Scientist: The target is a nucleotide-binding universal stress protein of the UspA family, from Negativicoccus succinicivorans.

Target sequence: MRYQTILVALDGSDHAQLALEAAVTLAEKFGSRLILTHIMDIQYFTTAWFEPPRTRSEADDRVDYKPDTEAKLKETTDYQREFGRRILATAKDHVPAGIDYEIAYTVGSPREDLLKMADTYKADLIVMGSRGMGTLASMLVGSVSSYVVQHAEVPVLVIKQ

Starting binder: SKMEKAIKKFEKLIKKIKKRIKKAKEAEDLDEEKLEALEGMLMMSKFEYKLLKKAFENGEDDSEVKYYEDFIEFMEDILDN

Co-folded model of the target and the binder:
Amino acid sequence: MRYQTILVALDGSDHAQLALEAAVTLAEKFGSRLILTHIMDIQYFTTAWFEPPRTRSEADDRVDYKPDTEAKLKETTDYQREFGRRILATAKDHVPAGIDYEIAYTVGSPREDLLKMADTYKADLIVMGSRGMGTLASMLVGSVSSYVVQHAEVPVLVIKQ
Amino acid sequence: SKMEKAIKKFEKLIKKIKKRIKKAKEAEDLDEEKLEALEGMLMMSKFEYKLLKKAFENGEDDSEVKYYEDFIEFMEDILDN
């Protein structure tokens, strides 16, 4: 039997919302259970957000960056964690009462950890948006969806808008 | 109301992020990592903004307004540093 366990990749983007809607439709048709999945990519955001400004104009007259790096890292991590929690809570509200689901949350790399989670949960379908958070508007397909399509051992449904 | 003030602050934040994205796209040496981070910030901000707008339209109280204001301040701190 196919599509009994559907892993849905969620990142708060409009494309991920479309992917969730598609996964719900499939679960209604096939009696599937859903794995509502969020991977918090702390390394990506910490690298992008904590790089110190290179000039005084970029720093807006900051005198010393290093003493507050640990606090800023913690604050960023706390907000990303809360953002992930709110993504998953919102997603739960879109799953009809008759559909079984499970929450899968981890810190890691979306490319690699989505595949690991699909294996862990024995998913036989991955559903995801073509583009996610941070994907450049000029790209038809984001790097995460590209990687998952290329390396997954199960079918991948990529939702475009 | 406090929610209306927060909504206006969110709209200003989103406009600020969009300006930074436009500037980043016009740079001769496109920094894809920085652009991806800015696009991510825009997406996060739009997600929270939609939740706040829905709460306001549903007549919810302002118990979560401090969360939204702290989120806006956090995002502005990242944009300015």

Colleague: Every structure and binding effect here is a model prediction, and experiments might show something different.

Scientist: The first design combines F47W and E48Q in the binder's second helix. What happens?

Colleague: The pair is predicted to weaken binding. In the starting binder, F47 nestles among the target's G12, F83, R86, I87 and T90, while E48 forms a salt bridge with that same R86. The new design has no reliable placement on the target. Tryptophan may be too bulky, and glutamine gives up the negative charge, but their effects can't be separated.

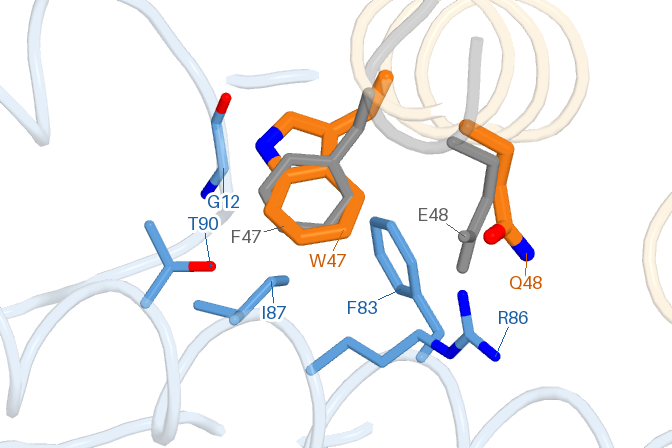
F47W and E48Q near target G12, F83, R86, I87 and T90, with old side chains gray, new ones orange and target residues blue. In every panel, a dashed line is a polar contact in that particular model; the text goes by what most predictions agree on, which may be fewer bonds.

Scientist: What about E39L, earlier in that helix?

Colleague: That is predicted to weaken binding severely. The binder's E39 lies against G134 in a target loop, and with leucine the binding arrangement becomes uncertain. That contact alone doesn't explain so large a loss. The starting binder remains the incumbent.

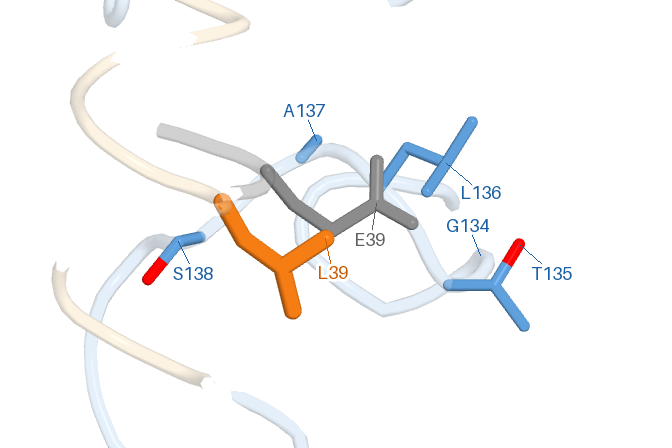
E39L beside the target loop from G134 to S138.

Scientist: And F47Y by itself?

Colleague: Predicted binding is much weaker, again with no trustworthy model of the complex. Tyrosine adds only a hydroxyl, so I infer that the largely nonpolar site around the target's F83 and I87 accommodates a polar tip poorly. Phenylalanine stays.

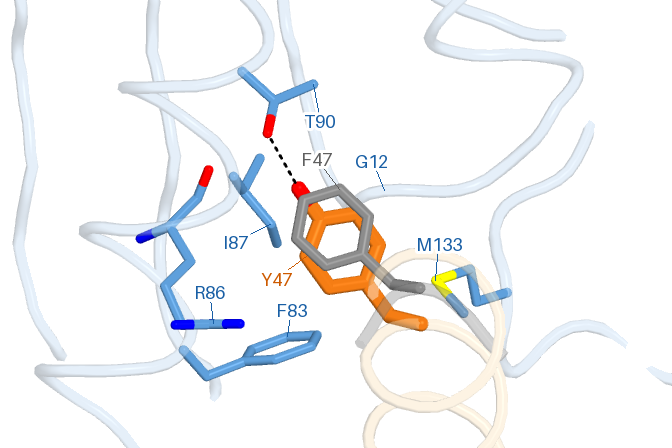
F47Y with target G12, F83, R86, I87, T90 and M133.

Scientist: How does M43I fare, a turn along the same helix?

Colleague: It is predicted to strengthen binding greatly, and this design becomes the incumbent. Methionine rests on the target's S13 and M133; isoleucine keeps those and reaches G12 too. A compact, branched side chain may sit more snugly against these loops, where glycine leaves the backbone accessible. The gain comes even though the binder's M44 and F74 lose contact with target W49.

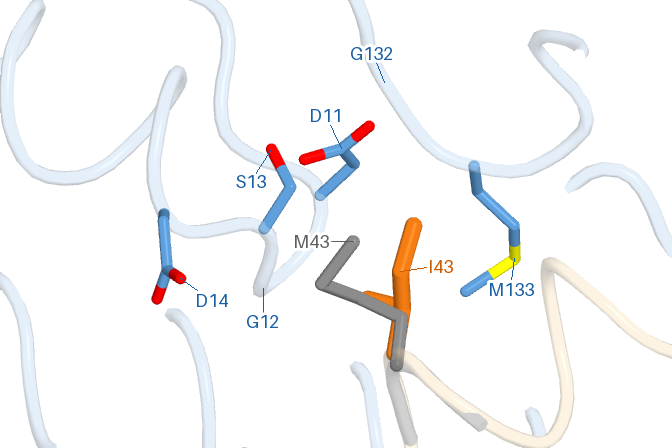
M43I among target D11, G12, S13, D14, G132 and M133.

Scientist: With I43 in place, what does E39L do?

Colleague: This time it leaves predicted binding essentially unchanged. Here the glutamate only grazes the target's T135 and A137. Leucine settles against G134, and the binder's E36 picks up contact with target Y44. The improved fit at position 43 may make the binder more tolerant, so a substitution's effect depends on its background. The incumbent keeps E39.

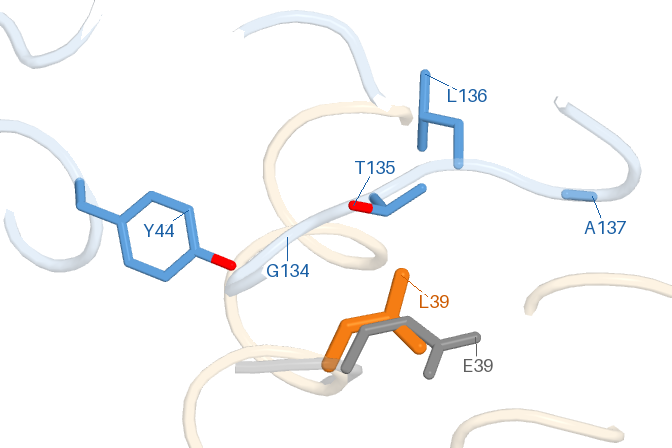
E39L with target Y44, G134, T135, L136 and A137.

Scientist: Moving to the binder's third helix, what about F74I?

Colleague: The prediction is that it weakens binding sharply. F74 lies across E75, T76 and Y79 on a target helix. Isoleucine keeps E75 and Y79 but misses T76, and a new contact between binder Y67 and target Y79 doesn't compensate. The broad, flat ring probably covers this surface better, so F74 stays.

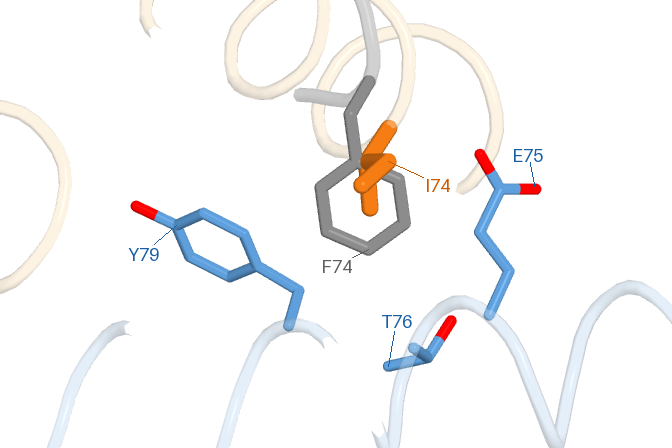
F74I against target E75, T76 and Y79.

Scientist: And E64D together with I78L, both in that helix?

Colleague: Together they are predicted to strengthen binding, and both pass into the new incumbent. The contacts don't show why. E64 only brushes the target's R86, and the shorter aspartate has no lasting partner on the target. I78 packs against target W49, which leucine hardly reaches. Leucine generally suits a helix better than isoleucine, which might help, but neither substitution can be credited alone.

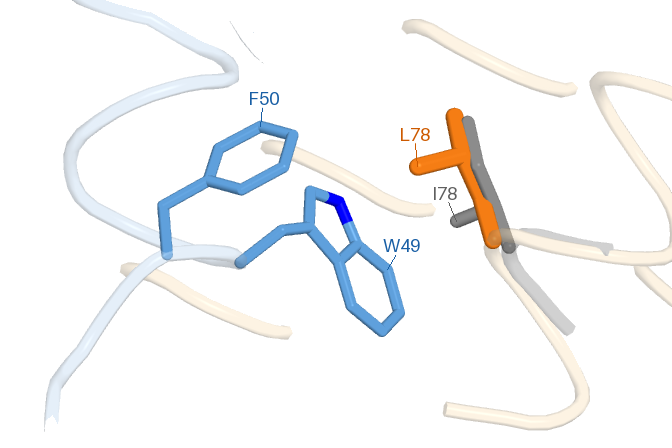
I78L near target W49 and F50.

Scientist: Back in the second helix, what comes of G40Q?

Colleague: It too is predicted to strengthen binding, and it is carried forward. With no side chain, the binder's G40 makes only glancing contact with target Y44, M133 and G134. Glutamine extends onto the aromatic Y44 and F45, plausibly filling empty space while steadying the helix. Elsewhere, the binder's K25 and E39 gain hydrogen bonds to the target backbone at G134 and T135, respectively. Binder M44 gains contact with target Q80, while binder L38 loses target W49.

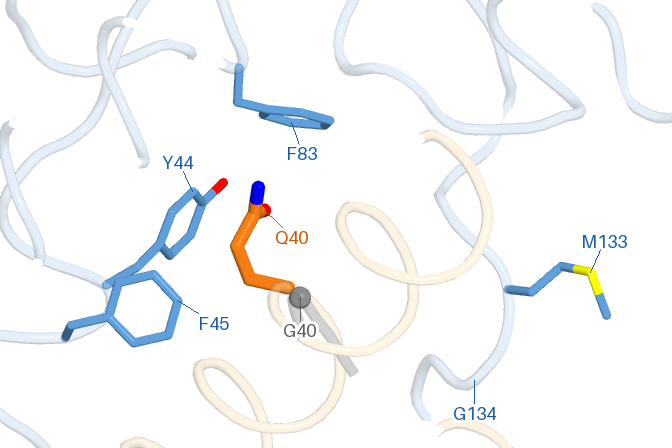
G40Q with target Y44, F45, F83, M133 and G134.

Scientist: What does Y67F do in the third helix?

Colleague: Predicted binding hardly moves. Either ring packs against the target's E82 and R86, suggesting that the hydroxyl contributes little. The hydrogen bond from binder K25 to target G134 disappears without an evident net cost. The incumbent keeps its tyrosine.

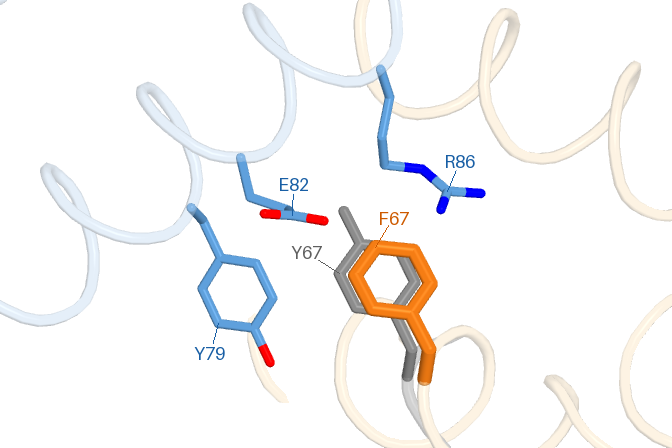
Y67F beside target Y79, E82 and R86.

Scientist: How does F47Y behave in the current incumbent?

Colleague: It is again predicted to weaken binding greatly, and F47 stays. Tyrosine retains the packing on target G12, F83, R86 and I87, and even adds hydrogen bonds to T90 and the backbone of R86. However, the binder's K25 and E39 lose their bonds to target G134 and T135, and its E36 leaves target Y44, although its L38 regains target W49. My inference is that making room for the hydroxyl shifts the binder, and that the new bonds don't repay the cost of burying a polar group.

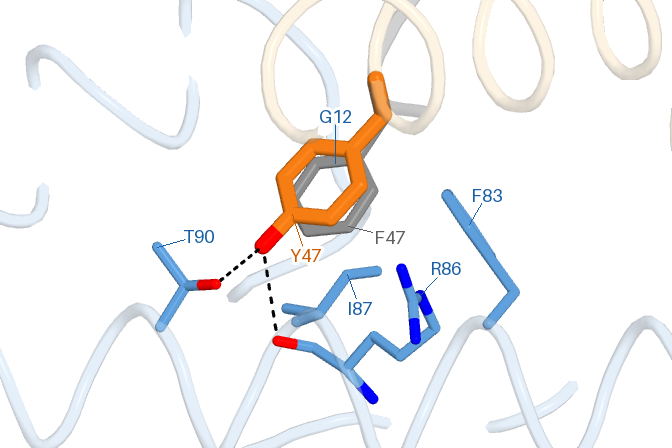
F47Y among target G12, F83, R86, I87 and T90.

Scientist: And L51D, one turn further on?

Colleague: That substitution is expected to weaken binding considerably, so it is dropped. Leucine has only light contact with the target's R86 and T90, whereas aspartate forms a salt bridge with R86. Binder E33 and L38 also gain contact with target T47 and W49, respectively, but the same hydrogen bonds to G134 and T135 are lost. Aspartate is a poor helix former, and it would crowd negative charge beside the binder's E48, already paired with R86. Either could outweigh a new salt bridge.

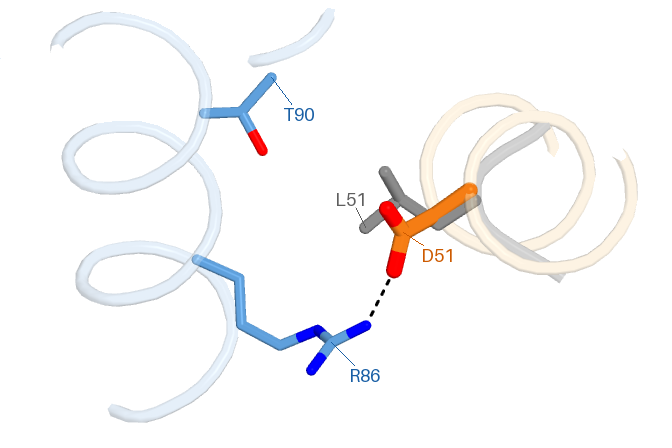
L51D near target R86 and T90.

Scientist: What about L78N, near the binder's C-terminus?

Colleague: Binding is predicted to weaken a great deal. In the incumbent, L78 now packs on the target's F45. Asparagine contacts target W49 instead, as does binder F74. Meanwhile binder K34 loses W49, binder A37 loses F45, and K25 loses its bond to the target's G134. A small polar amide probably suits this aromatic patch less well than leucine, and it is also less favorable in a helix. L78 is retained.

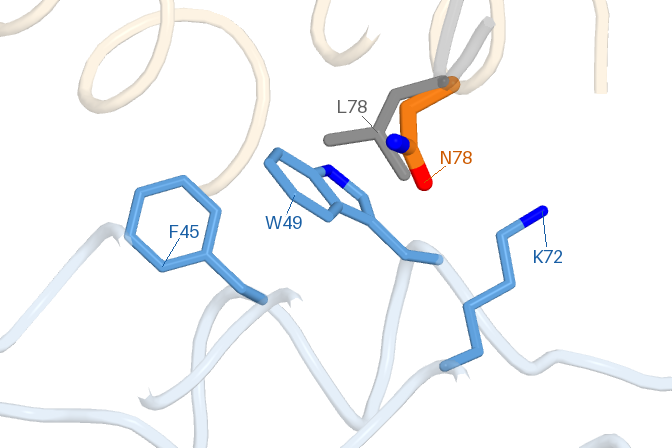
L78N with target F45, W49 and K72.

Scientist: What does K34H do, early in the second helix?

Colleague: It makes no appreciable difference to predicted binding. Lysine and histidine both rest against the target's W49, which seems to accept either a long chain or a ring. Binder M44 gains contact with target Y79, while hydrogen bonds from binder K25, E39 and D70 to target G134, T135 and Y79 drop out. Losing those loop bonds therefore needn't be costly, and may not explain the earlier setbacks. K34 stays.

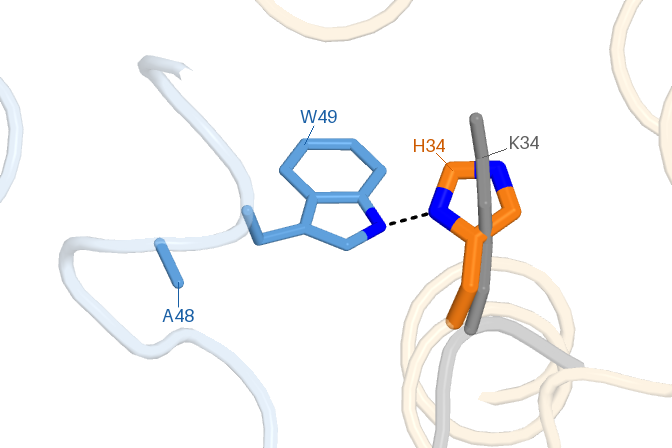
K34H beside target A48 and W49.

Scientist: And F47I?

Colleague: Isoleucine there is predicted to weaken binding drastically. The phenylalanine packing on target G12, F83, R86 and I87 gives way to a complex that can't be modelled with confidence. Being nonpolar is apparently not enough: the site seems to need the size and flatness of a phenyl ring. The incumbent stands.

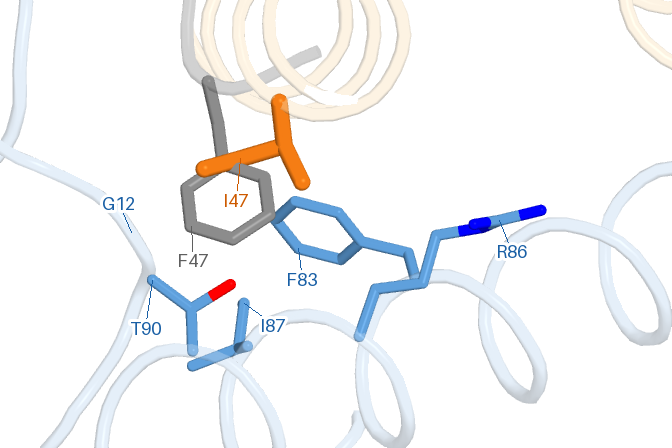
F47I with target G12, F83, R86, I87 and T90.

Scientist: What about K25W, in the binder's first helix?

Colleague: Predicted binding stays about level. Lysine hydrogen-bonds to the target backbone at G134 and T135 and packs on T135. Tryptophan instead lies against the target's L136 and M139. Nonpolar packing seems to replace the polar contacts at roughly equal value, and the incumbent keeps K25.

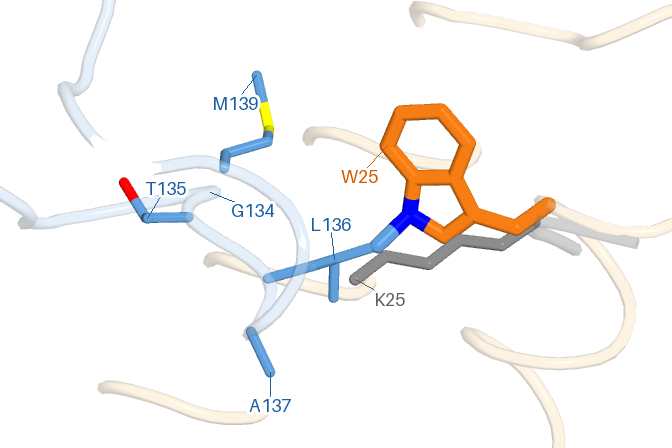
K25W near target G134, T135, L136, A137 and M139.

Scientist: Which design is best overall?

Colleague: The one carrying G40Q, M43I, E64D and I78L. It is predicted to bind far more strongly than the starting binder, and its interface is modelled with confidence.

Final binder: SKMEKAIKKFEKLIKKIKKRIKKAKEAEDLDEEKLEALEQMLIMSKFEYKLLKKAFENGEDDSDVKYYEDFIEFMEDLLDN

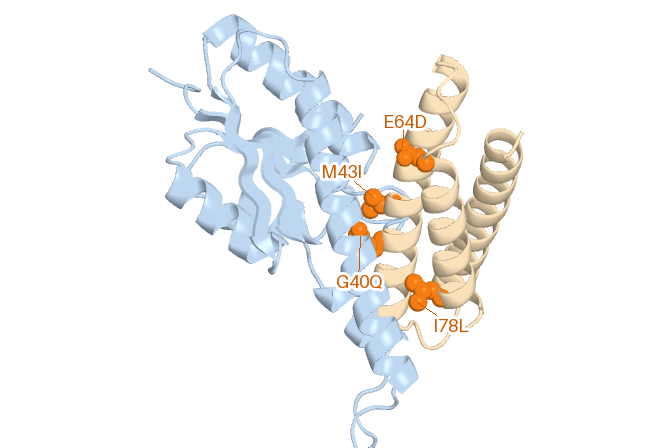
The whole final complex, with the target pale blue, the binder pale orange and side chains that differ from the start as orange spheres.

Scientist: So what does this target want from a binder?

Colleague: The predictions favor closely fitted packing from the second and third helices. They favor phenylalanine at binder position 47, against target G12, F83, R86 and I87, and at 74, across target E75, T76 and Y79. Position 43 does well with compact isoleucine by the target's G12 and S13, and position 40 with glutamine reaching target Y44 and F45. Leucine at 78, which arrives together with D64, also rests on that F45.

Around this core, the final model has salt bridges from binder E48, K50 and D77 to target R86, D14 and K72, respectively, though none is tested alone. Binder positions 25, 34 and 67 tolerate the alternatives tried, while 39 accepts leucine only in the design with I43.

The predictions argue against tyrosine or isoleucine at binder position 47, the W47 and Q48 pair, isoleucine at 74, aspartate at 51 and asparagine at 78. An extra hydrogen bond or salt bridge does not make up for replacing a well-suited nonpolar side chain in these designs.